The target was a phosphatase from Mucorales fungi, possibly one domain of a larger protein. Its site was a surface of loops edged by helices, bound in the model by an antibody Fv. Structures and the effects of sequence changes were all computed, not measured.

Target: MPTEDTKLPLESDLYQTLECGADGKPGGILITSFGQQVWPHIWLGGYKALESHSFLKKNNITHILTLGHFKHTYEPDQFVHKIIRITDNPEANIIQYFPETVEFISHAVDKNENILVHCLAGVSRSPTVVTAYLMATQKLRYKEALAKIRQSRPFVNPNPGFIRQLKLFQDMDYTFDPQHSAYLEYKKQHPIDAGHVGHSEYE

Starting Fv, numbered sequentially along each chain: VH: EVKLVESGGGLVKLGGSLKLSCAASGFTSSDSEDSWVRQTPEKRLELVAAIIDIEPVSYYPDTVKGLFTISRDNAKNTLYLQMSRLKSEDTALYYCTRSDLGELIPRLILYWGQGTSVTVSS VL: DIVLTQSTSSLSASLGDRVTITCRASQDINKFLSWYQQRPDGTVKLLIYYASSLQSGVPSRFSGSGSGTDYSLTITNLEQEDIATYFCQQGLLGNLITFGGGTKLEIK

The predicted pose of the binder on its target:
Amino acid sequence: MPTEDTKLPLESDLYQTLECGADGKPGGILITSFGQQVWPHIWLGGYKALESHSFLKKNNITHILTLGHFKHTYEPDQFVHKIIRITDNPEANIIQYFPETVEFISHAVDKNENILVHCLAGVSRSPTVVTAYLMATQKLRYKEALAKIRQSRPFVNPNPGFIRQLKLFQDMDYTFDPQHSAYLEYKKQHPIDAGHVGHSEYE
Amino acid sequence: EVKLVESGGGLVKLGGSLKLSCAASGFTSSDSEDSWVRQTPEKRLELVAAIIDIEPVSYYPDTVKGLFTISRDNAKNTLYLQMSRLKSEDTALYYCTRSDLGELIPRLILYWGQGTSVTVSS
Amino acid sequence: DIVLTQSTSSLSASLGDRVTITCRASQDINKFLSWYQQRPDGTVKLLIYYASSLQSGVPSRFSGSGSGTDYSLTITNLEQEDIATYFCQQGLLGNLITFGGGTKLEIK
Repeated sequence: MPTEDTKLPLESDLYQTLECGADGKPGGILITSFGQQVWPHIWLGGYKALESHSFLKKNNITHILTLGHFKHTYEPDQFVHKIIRITDNPEANIIQYFPETVEFISHAVDKNENILVHCLAGVSRSPTVVTAYLMATQKLRYKEALAKIRQSRPFVNPNPGFIRQLKLFQDMDYTFDPQHSAYLEYKKQHPIDAGHVGHSEYE
Repeated sequence: EVKLVESGGGLVKLGGSLKLSCAASGFTSSDSEDSWVRQTPEKRLELVAAIIDIEPVSYYPDTVKGLFTISRDNAKNTLYLQMSRLKSEDTALYYCTRSDLGELIPRLILYWGQGTSVTVSS
Repeated sequence: DIVLTQSTSSLSASLGDRVTITCRASQDINKFLSWYQQRPDGTVKLLIYYASSLQSGVPSRFSGSGSGTDYSLTITNLEQEDIATYFCQQGLLGNLITFGGGTKLEIK
């Protein structure tokens, strides 16, 4: 009888490896943790990283930035926790949050404190926000910033709308002004704010 | 042993309604993306509804938006599909499916039920 | 929507053969592609995920490859139990999941 464990060979609080190597074996890029450090003081992960007390403790996480609205699954007040309620949808307006997410990440990093930036899968929403942070603080083009993140978490892939908004952020010189002509022109060409689901708060 | 068991299919008149159920058992976590995937008589597979319970959002293709509703009862570990104003093109085998909300591979269907048949007749 | 095209709808082969089933995406899906086996009794199981990673419990004679828009599933040393229909599926975030049309494999 096959075992109940049908996943690749990571331990019980770990997750599947992503890619076969050149030799065709599973786990060519081995992910051994629920999240990866992608920049000094910045960890990127999904919902599983948030839920893993051992991961958070091991990496001395004190700040959490959540992209999404998830059911509460851990002790309140253990962390400085900011929540941005946004879906992983190309029409979701994420650029409007970049000033506050850059500020929140900077607050942790500037104090040499560790922050987890996460969403559901750690593939789209949270990588977008970390990319915007790197762009603003390092004056990088969006592709350069994504490439740095991918050195540690290679499967990150912001949705096409978020990519367009990262380009827009770059074109707006790493700021967000809702009256900026580039932003207004973007809104003419692309649905944004459809569904109107975004909201930020501390928890 | 993990298991998904669909029920509630059958013959239904054009314009009628039907509610499908999917009982989940053997899972150690309820953190999943659950969905209904149908196979048409032409053997094509189509997503008709998905729900991510922990971030409660639901997704539908335009063909069934406003007609089908997915929901989940966590106390019963049961997924539902409410179908309304059924058309002949809704005739299909309906699978209950479950993805791992893992960090690595979004939208990966790890588990499929056996399917429940829906026939819409005039 | 992202359209997946399996250009071969039916394929016949002999026991022991090597067969390759293809799947083309209407846009770059960044290896977020999986392969499923649907047996004649209707049961469906995952074979390959992330284009080339073998699911636990699946025989090593199954393999996947591809990137961008072009993907394939290869079965070597074909066995009787491999009679099935094979579907590709994309899971690129920001899109609804979609499936290929299926390739039915028969043994001569």

Initially, the heavy chain lay across the target's Tyr47, Phe70 and Leu120, while the light chain met Val123 and Asn157.

The first variant changed heavy-chain isoleucine 54 to arginine and glutamate 103 to aspartate, and light-chain serine 53 to alanine and serine 56 to glycine. The predicted effect was negative. No reliable pose emerged. Ile54 had nestled against the target's Tyr47, Phe70 and Leu120, a greasy patch that arginine probably suited poorly.

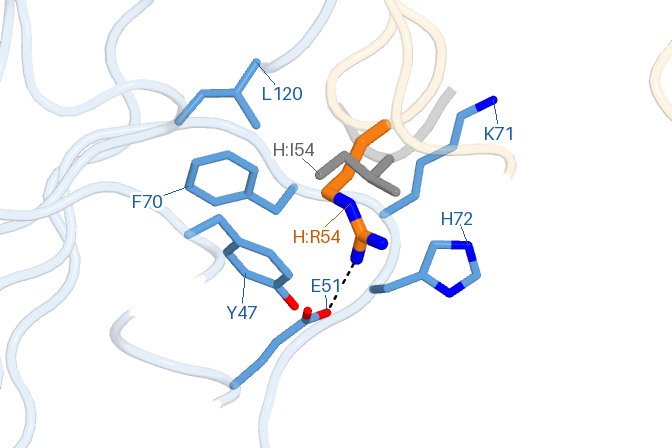
Heavy-chain isoleucine 54 to arginine near target Tyr47, Phe70 and Leu120, with old side chain gray, new orange and target blue. Only one of the repeated predictions is pictured each time, with dashes for its possible hydrogen bonds; a bond that most other predictions lack is treated as absent in the text.

Changing heavy-chain isoleucine 54 to phenylalanine, glutamate 103 to aspartate and tyrosine 111 to phenylalanine, plus light-chain phenylalanine 32 to tyrosine, was predicted to be strongly deleterious. Placement was again uncertain. Larger side chains may have disturbed the packing of Ile54, or of Phe32 on the target's Val123 and Asn157.

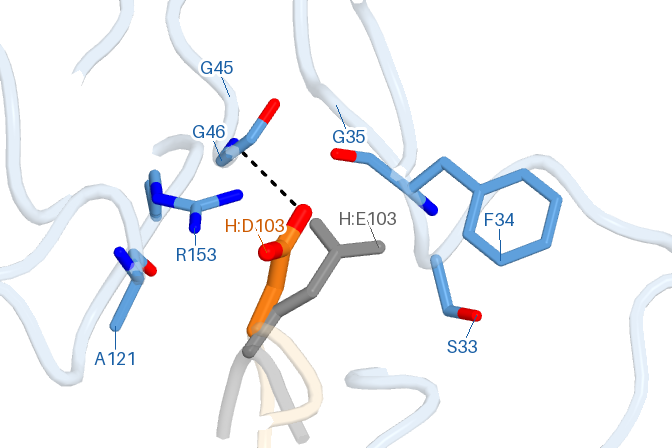
Heavy-chain glutamate 103 to aspartate near target Ser33 and Phe34.

Heavy-chain glutamate 55 to phenylalanine with light-chain serine 52 to tryptophan gave a much poorer predicted binder. It found no dependable pose. Glu55 had rested on the target's Phe70 and formed a salt bridge with Arg125, which phenylalanine cannot do.

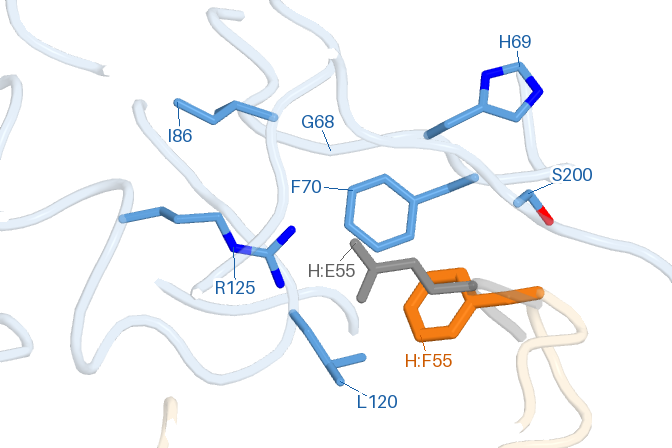
Heavy-chain glutamate 55 to phenylalanine near target Phe70 and Arg125.

For heavy-chain glutamate 55 to methionine with light-chain leucine 92 to asparagine, the predicted effect was sharply negative. The pose was unresolved. Methionine offered similar reach without charge, again suggesting that the target's Arg125 needed an acidic partner, though neither Glu55 swap was tested alone.

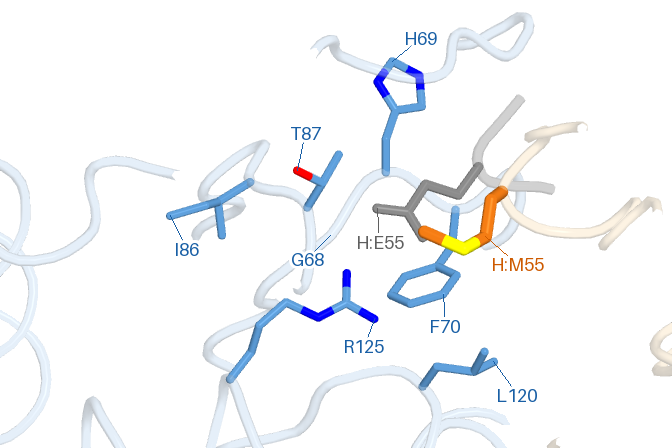
Heavy-chain glutamate 55 to methionine near target Phe70 and Arg125.

Light-chain leucine 54 to methionine and serine 56 to tyrosine were together predicted to be neutral. Tyr56 lay along the target's Thr17, Leu18 and Glu19, hydrogen-bonding to the last, but these new contacts brought no net benefit.

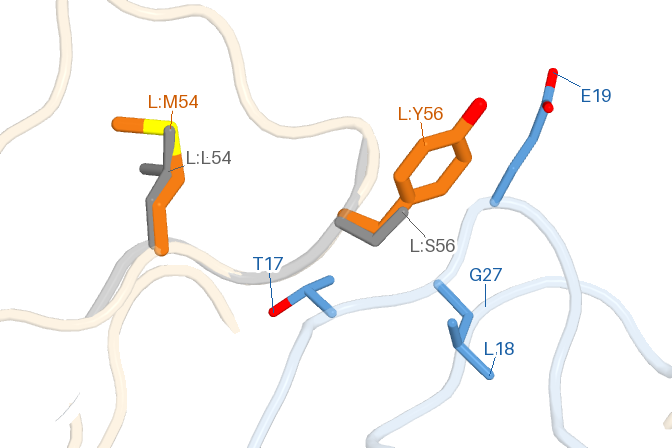
Light-chain serine 56 to tyrosine and leucine 54 to methionine near target Thr17 to Glu19, old binder overlaid on the new pose.

Heavy-chain isoleucine 105 to valine with light-chain tyrosine 49 to proline left predicted binding about level. Pro49 gained contact with the target's Ile29, perhaps offset by light-chain Asn30 losing its hydrogen bond to Asn157.

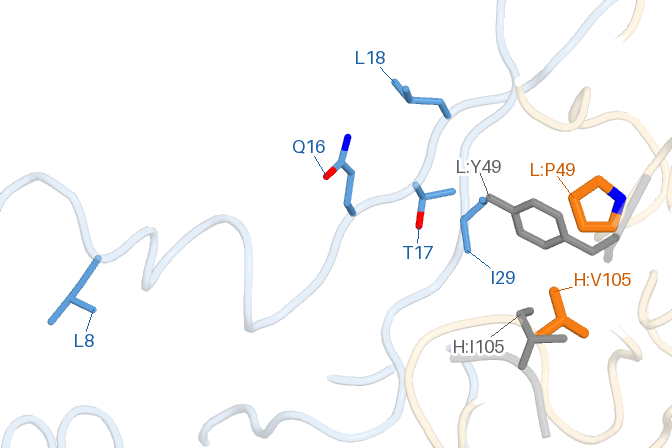
Light-chain tyrosine 49 to proline and heavy-chain isoleucine 105 to valine near target Leu18 and Ile29.

Heavy-chain isoleucine 105 to arginine with light-chain glycine 94 to lysine was predicted to be highly deleterious. No trustworthy pose remained. Ile105 had made no lasting contact and Gly94 only grazed the target's Asp88, Pro90 and Asn159, so lost contacts explained little; added bulk and charge may have interfered.

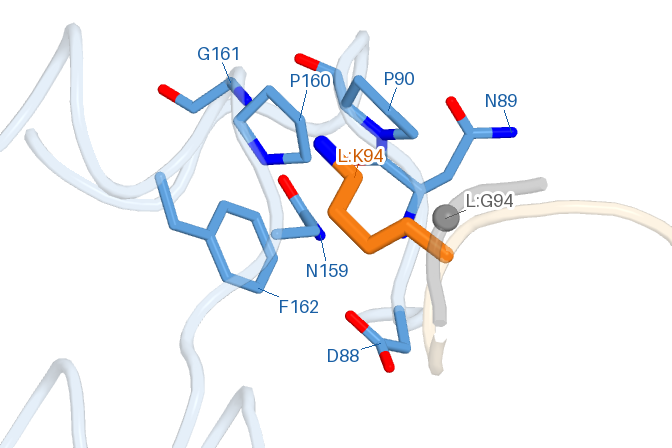
Light-chain glycine 94 to lysine near target Asp88, Pro90 and Asn159, overlaid on the earlier pose.

Heavy-chain valine 57 to serine with light-chain serine 53 to asparagine made a better predicted binder, which replaced the start as the incumbent. Asn53 settled against the target's Leu18, which serine had merely brushed. Ser57 made no stable contact, but as the pose shifted, heavy-chain Glu55 hydrogen-bonded to the target's His69 backbone and Pro56 met Lys71. Either swap could have been responsible.

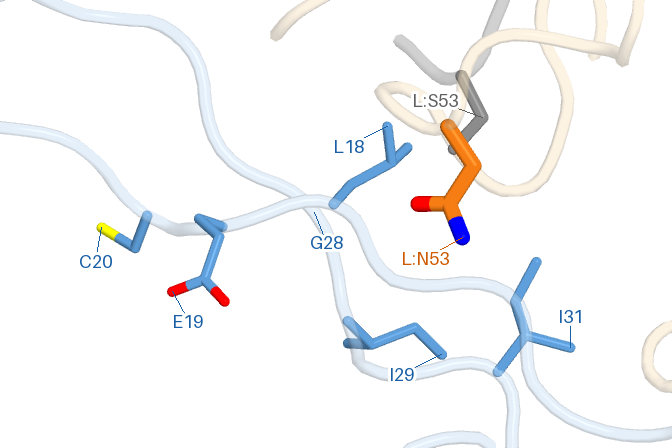
Light-chain serine 53 to asparagine near target Leu18 and Ile29.

The next variant changed heavy-chain isoleucine 54 to leucine and proline 106 to glutamate, and light-chain phenylalanine 32 to tyrosine and leucine 93 to phenylalanine. Its predicted effect was strongly negative. Leu54 preserved its contacts and Phe93 still covered the target's Val123. However, Glu106 gave up proline's hold on Ala121 and Val123, and Tyr32 traded packing for a hydrogen bond to the Phe155 backbone. Added polarity probably suited this hydrophobic surface badly.

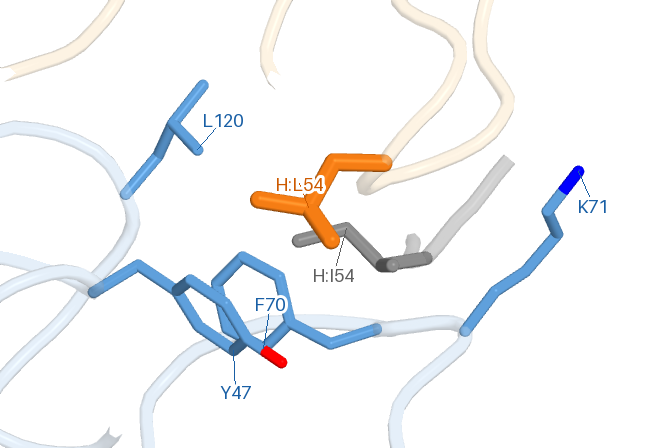
Heavy-chain isoleucine 54 to leucine near target Tyr47 and Leu120.

Light-chain leucine 92 to threonine with leucine 93 to lysine yielded a far poorer predicted binder. Lys93 formed a salt bridge with the target's Asp88, but heavy-chain packing on Ala121 and Phe155 weakened and light-chain Asn30 lost its hydrogen bond. The new ion pair apparently could not repay that disruption.

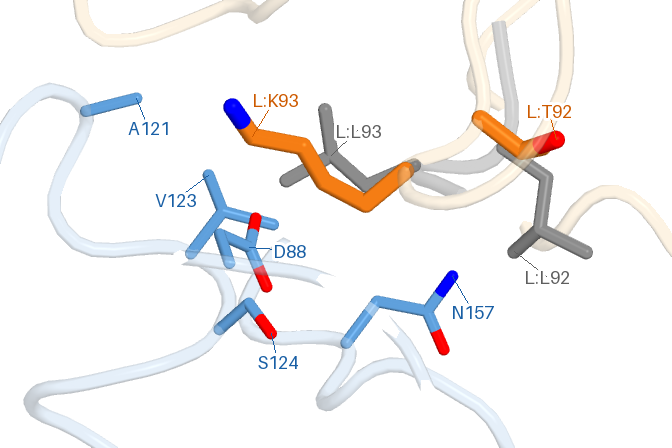
Light-chain leucine 93 to lysine and leucine 92 to threonine near target Asp88 and Val123.

Heavy-chain aspartate 53 to tyrosine with light-chain serine 56 to glycine was predicted to be neutral. Tyr53 leaned on the target's Lys71 where aspartate had paired with its charge, suggesting that this salt bridge was replaceable.

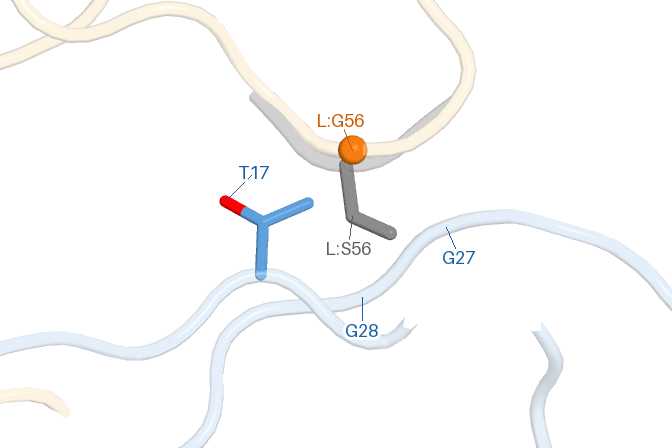
Light-chain serine 56 to glycine near target Thr17 and Gly27, old binder overlaid on the new pose.

Heavy-chain glutamate 103 to leucine with isoleucine 105 to proline was predicted to be beneficial, and both swaps entered the incumbent. Leu103 reached the target's Phe34, whereas glutamate had held no steady contact. Pro105 stayed on Phe155. Covering an aromatic ring with leucine plausibly helped, as might a stiffer loop.

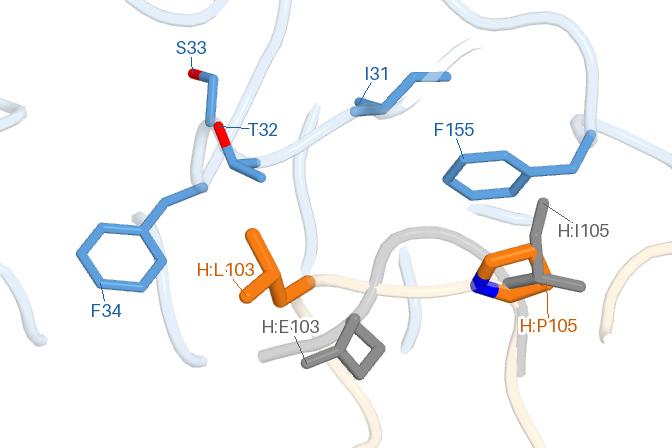
Heavy-chain glutamate 103 to leucine and isoleucine 105 to proline near target Phe34 and Phe155.

Next came heavy-chain leucine 104 to isoleucine and proline 106 to alanine, with light-chain leucine 93 to tyrosine and asparagine 95 to tyrosine. The predicted effect was positive, making this the incumbent. Ile104 fitted against the target's Ile29, Ile31 and Phe155, where leucine had made only glancing contact. Ala106 let go of Ala121 and Val123, but Tyr93 covered both, and Tyr95 reached Pro160. Broader hydrophobic coverage was the likely gain, though no swap was isolated.

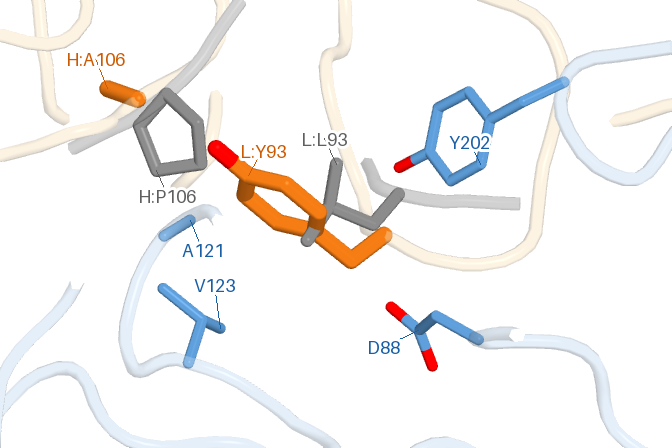
Light-chain leucine 93 to tyrosine and heavy-chain proline 106 to alanine near target Ala121 and Val123.

Changing heavy-chain serine 57 to asparagine and leucine 103 to lysine, plus light-chain leucine 54 to phenylalanine and leucine 92 to tyrosine, produced a much poorer predicted binder. Lys103 left the target's Ile31 to Phe34 stretch for a salt bridge with Glu19, and neighboring Ile104 lost Ile29 and Ile31. This probably outweighed the new contacts of Phe54 and Tyr92.

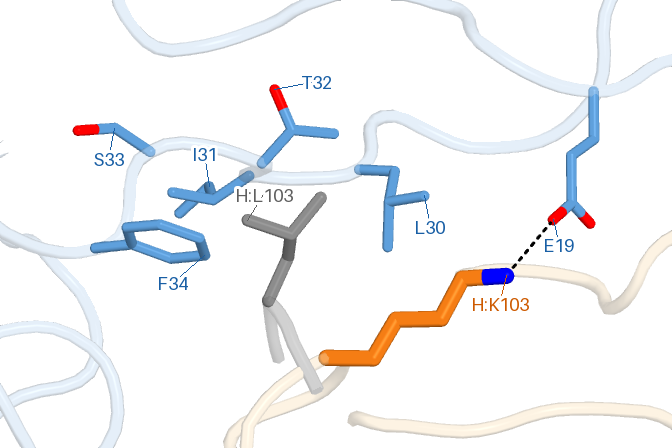
Heavy-chain leucine 103 to lysine near target Glu19 and Phe34.

Heavy-chain arginine 107 to lysine, with light-chain serine 52 to asparagine, leucine 54 to aspartate and leucine 92 to proline, was predicted to be severely deleterious. Asn52 lost serine's contact with the target's Gly27. The other positions had had little or no contact, so the harm may have been indirect: the pose moved, loosening heavy-chain Leu103 and Ile104.

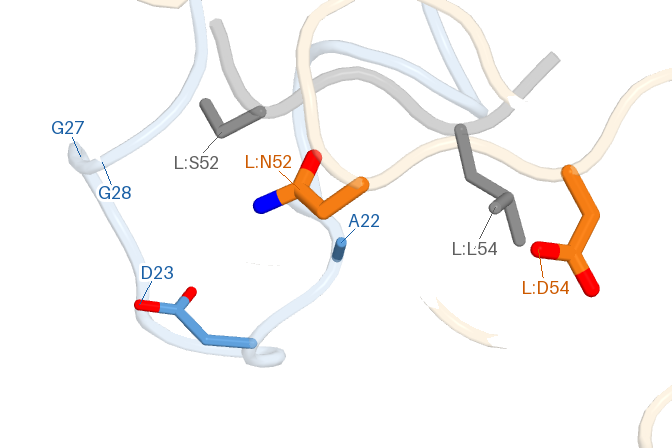
Light-chain serine 52 to asparagine and leucine 54 to aspartate near target Asp23 and Gly27.

The best design carried heavy-chain Ser57, Leu103, Ile104, Pro105 and Ala106 with light-chain Asn53, Tyr93 and Tyr95. It was a far better predicted binder than the start, with a confidently modelled interface.

Final Fv: VH: EVKLVESGGGLVKLGGSLKLSCAASGFTSSDSEDSWVRQTPEKRLELVAAIIDIEPSSYYPDTVKGLFTISRDNAKNTLYLQMSRLKSEDTALYYCTRSDLGLIPARLILYWGQGTSVTVSS VL: DIVLTQSTSSLSASLGDRVTITCRASQDINKFLSWYQQRPDGTVKLLIYYASNLQSGVPSRFSGSGSGTDYSLTITNLEQEDIATYFCQQGLYGYLITFGGGTKLEIK

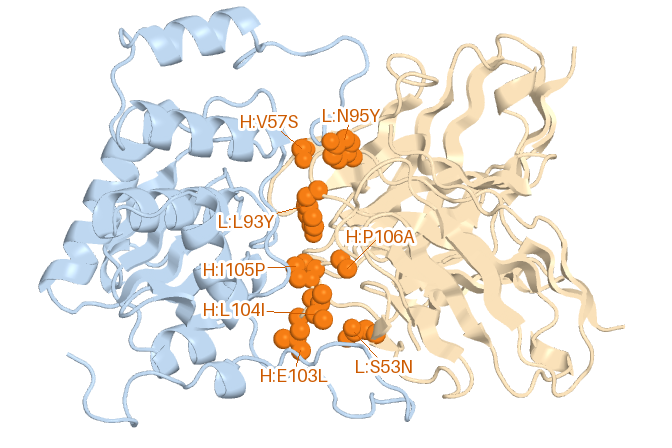
The final complex, target pale blue and binder pale orange, with side chains differing from the start as orange spheres.

The predictions favored hydrophobic coverage around an acidic anchor, although swaps were always judged in groups. On the heavy chain, that meant glutamate at 55 for the target's Arg125, a branched aliphatic residue at 54 for Tyr47 and Leu120, and nonpolar residues at 103 to 105 for Ile29, Ile31, Phe34, Ala121 and Phe155. On the light chain, they favored phenylalanine at 32 for Val123 and Phe155, aromatic rings at 93 and 95 for Ala121, Val123 and Pro160, and asparagines at 30 and 53 to hydrogen-bond with Asn157 and the Ile29 backbone. They disfavored removing the anchor's charge or placing charged side chains on the hydrophobic patches, even where a new salt bridge formed.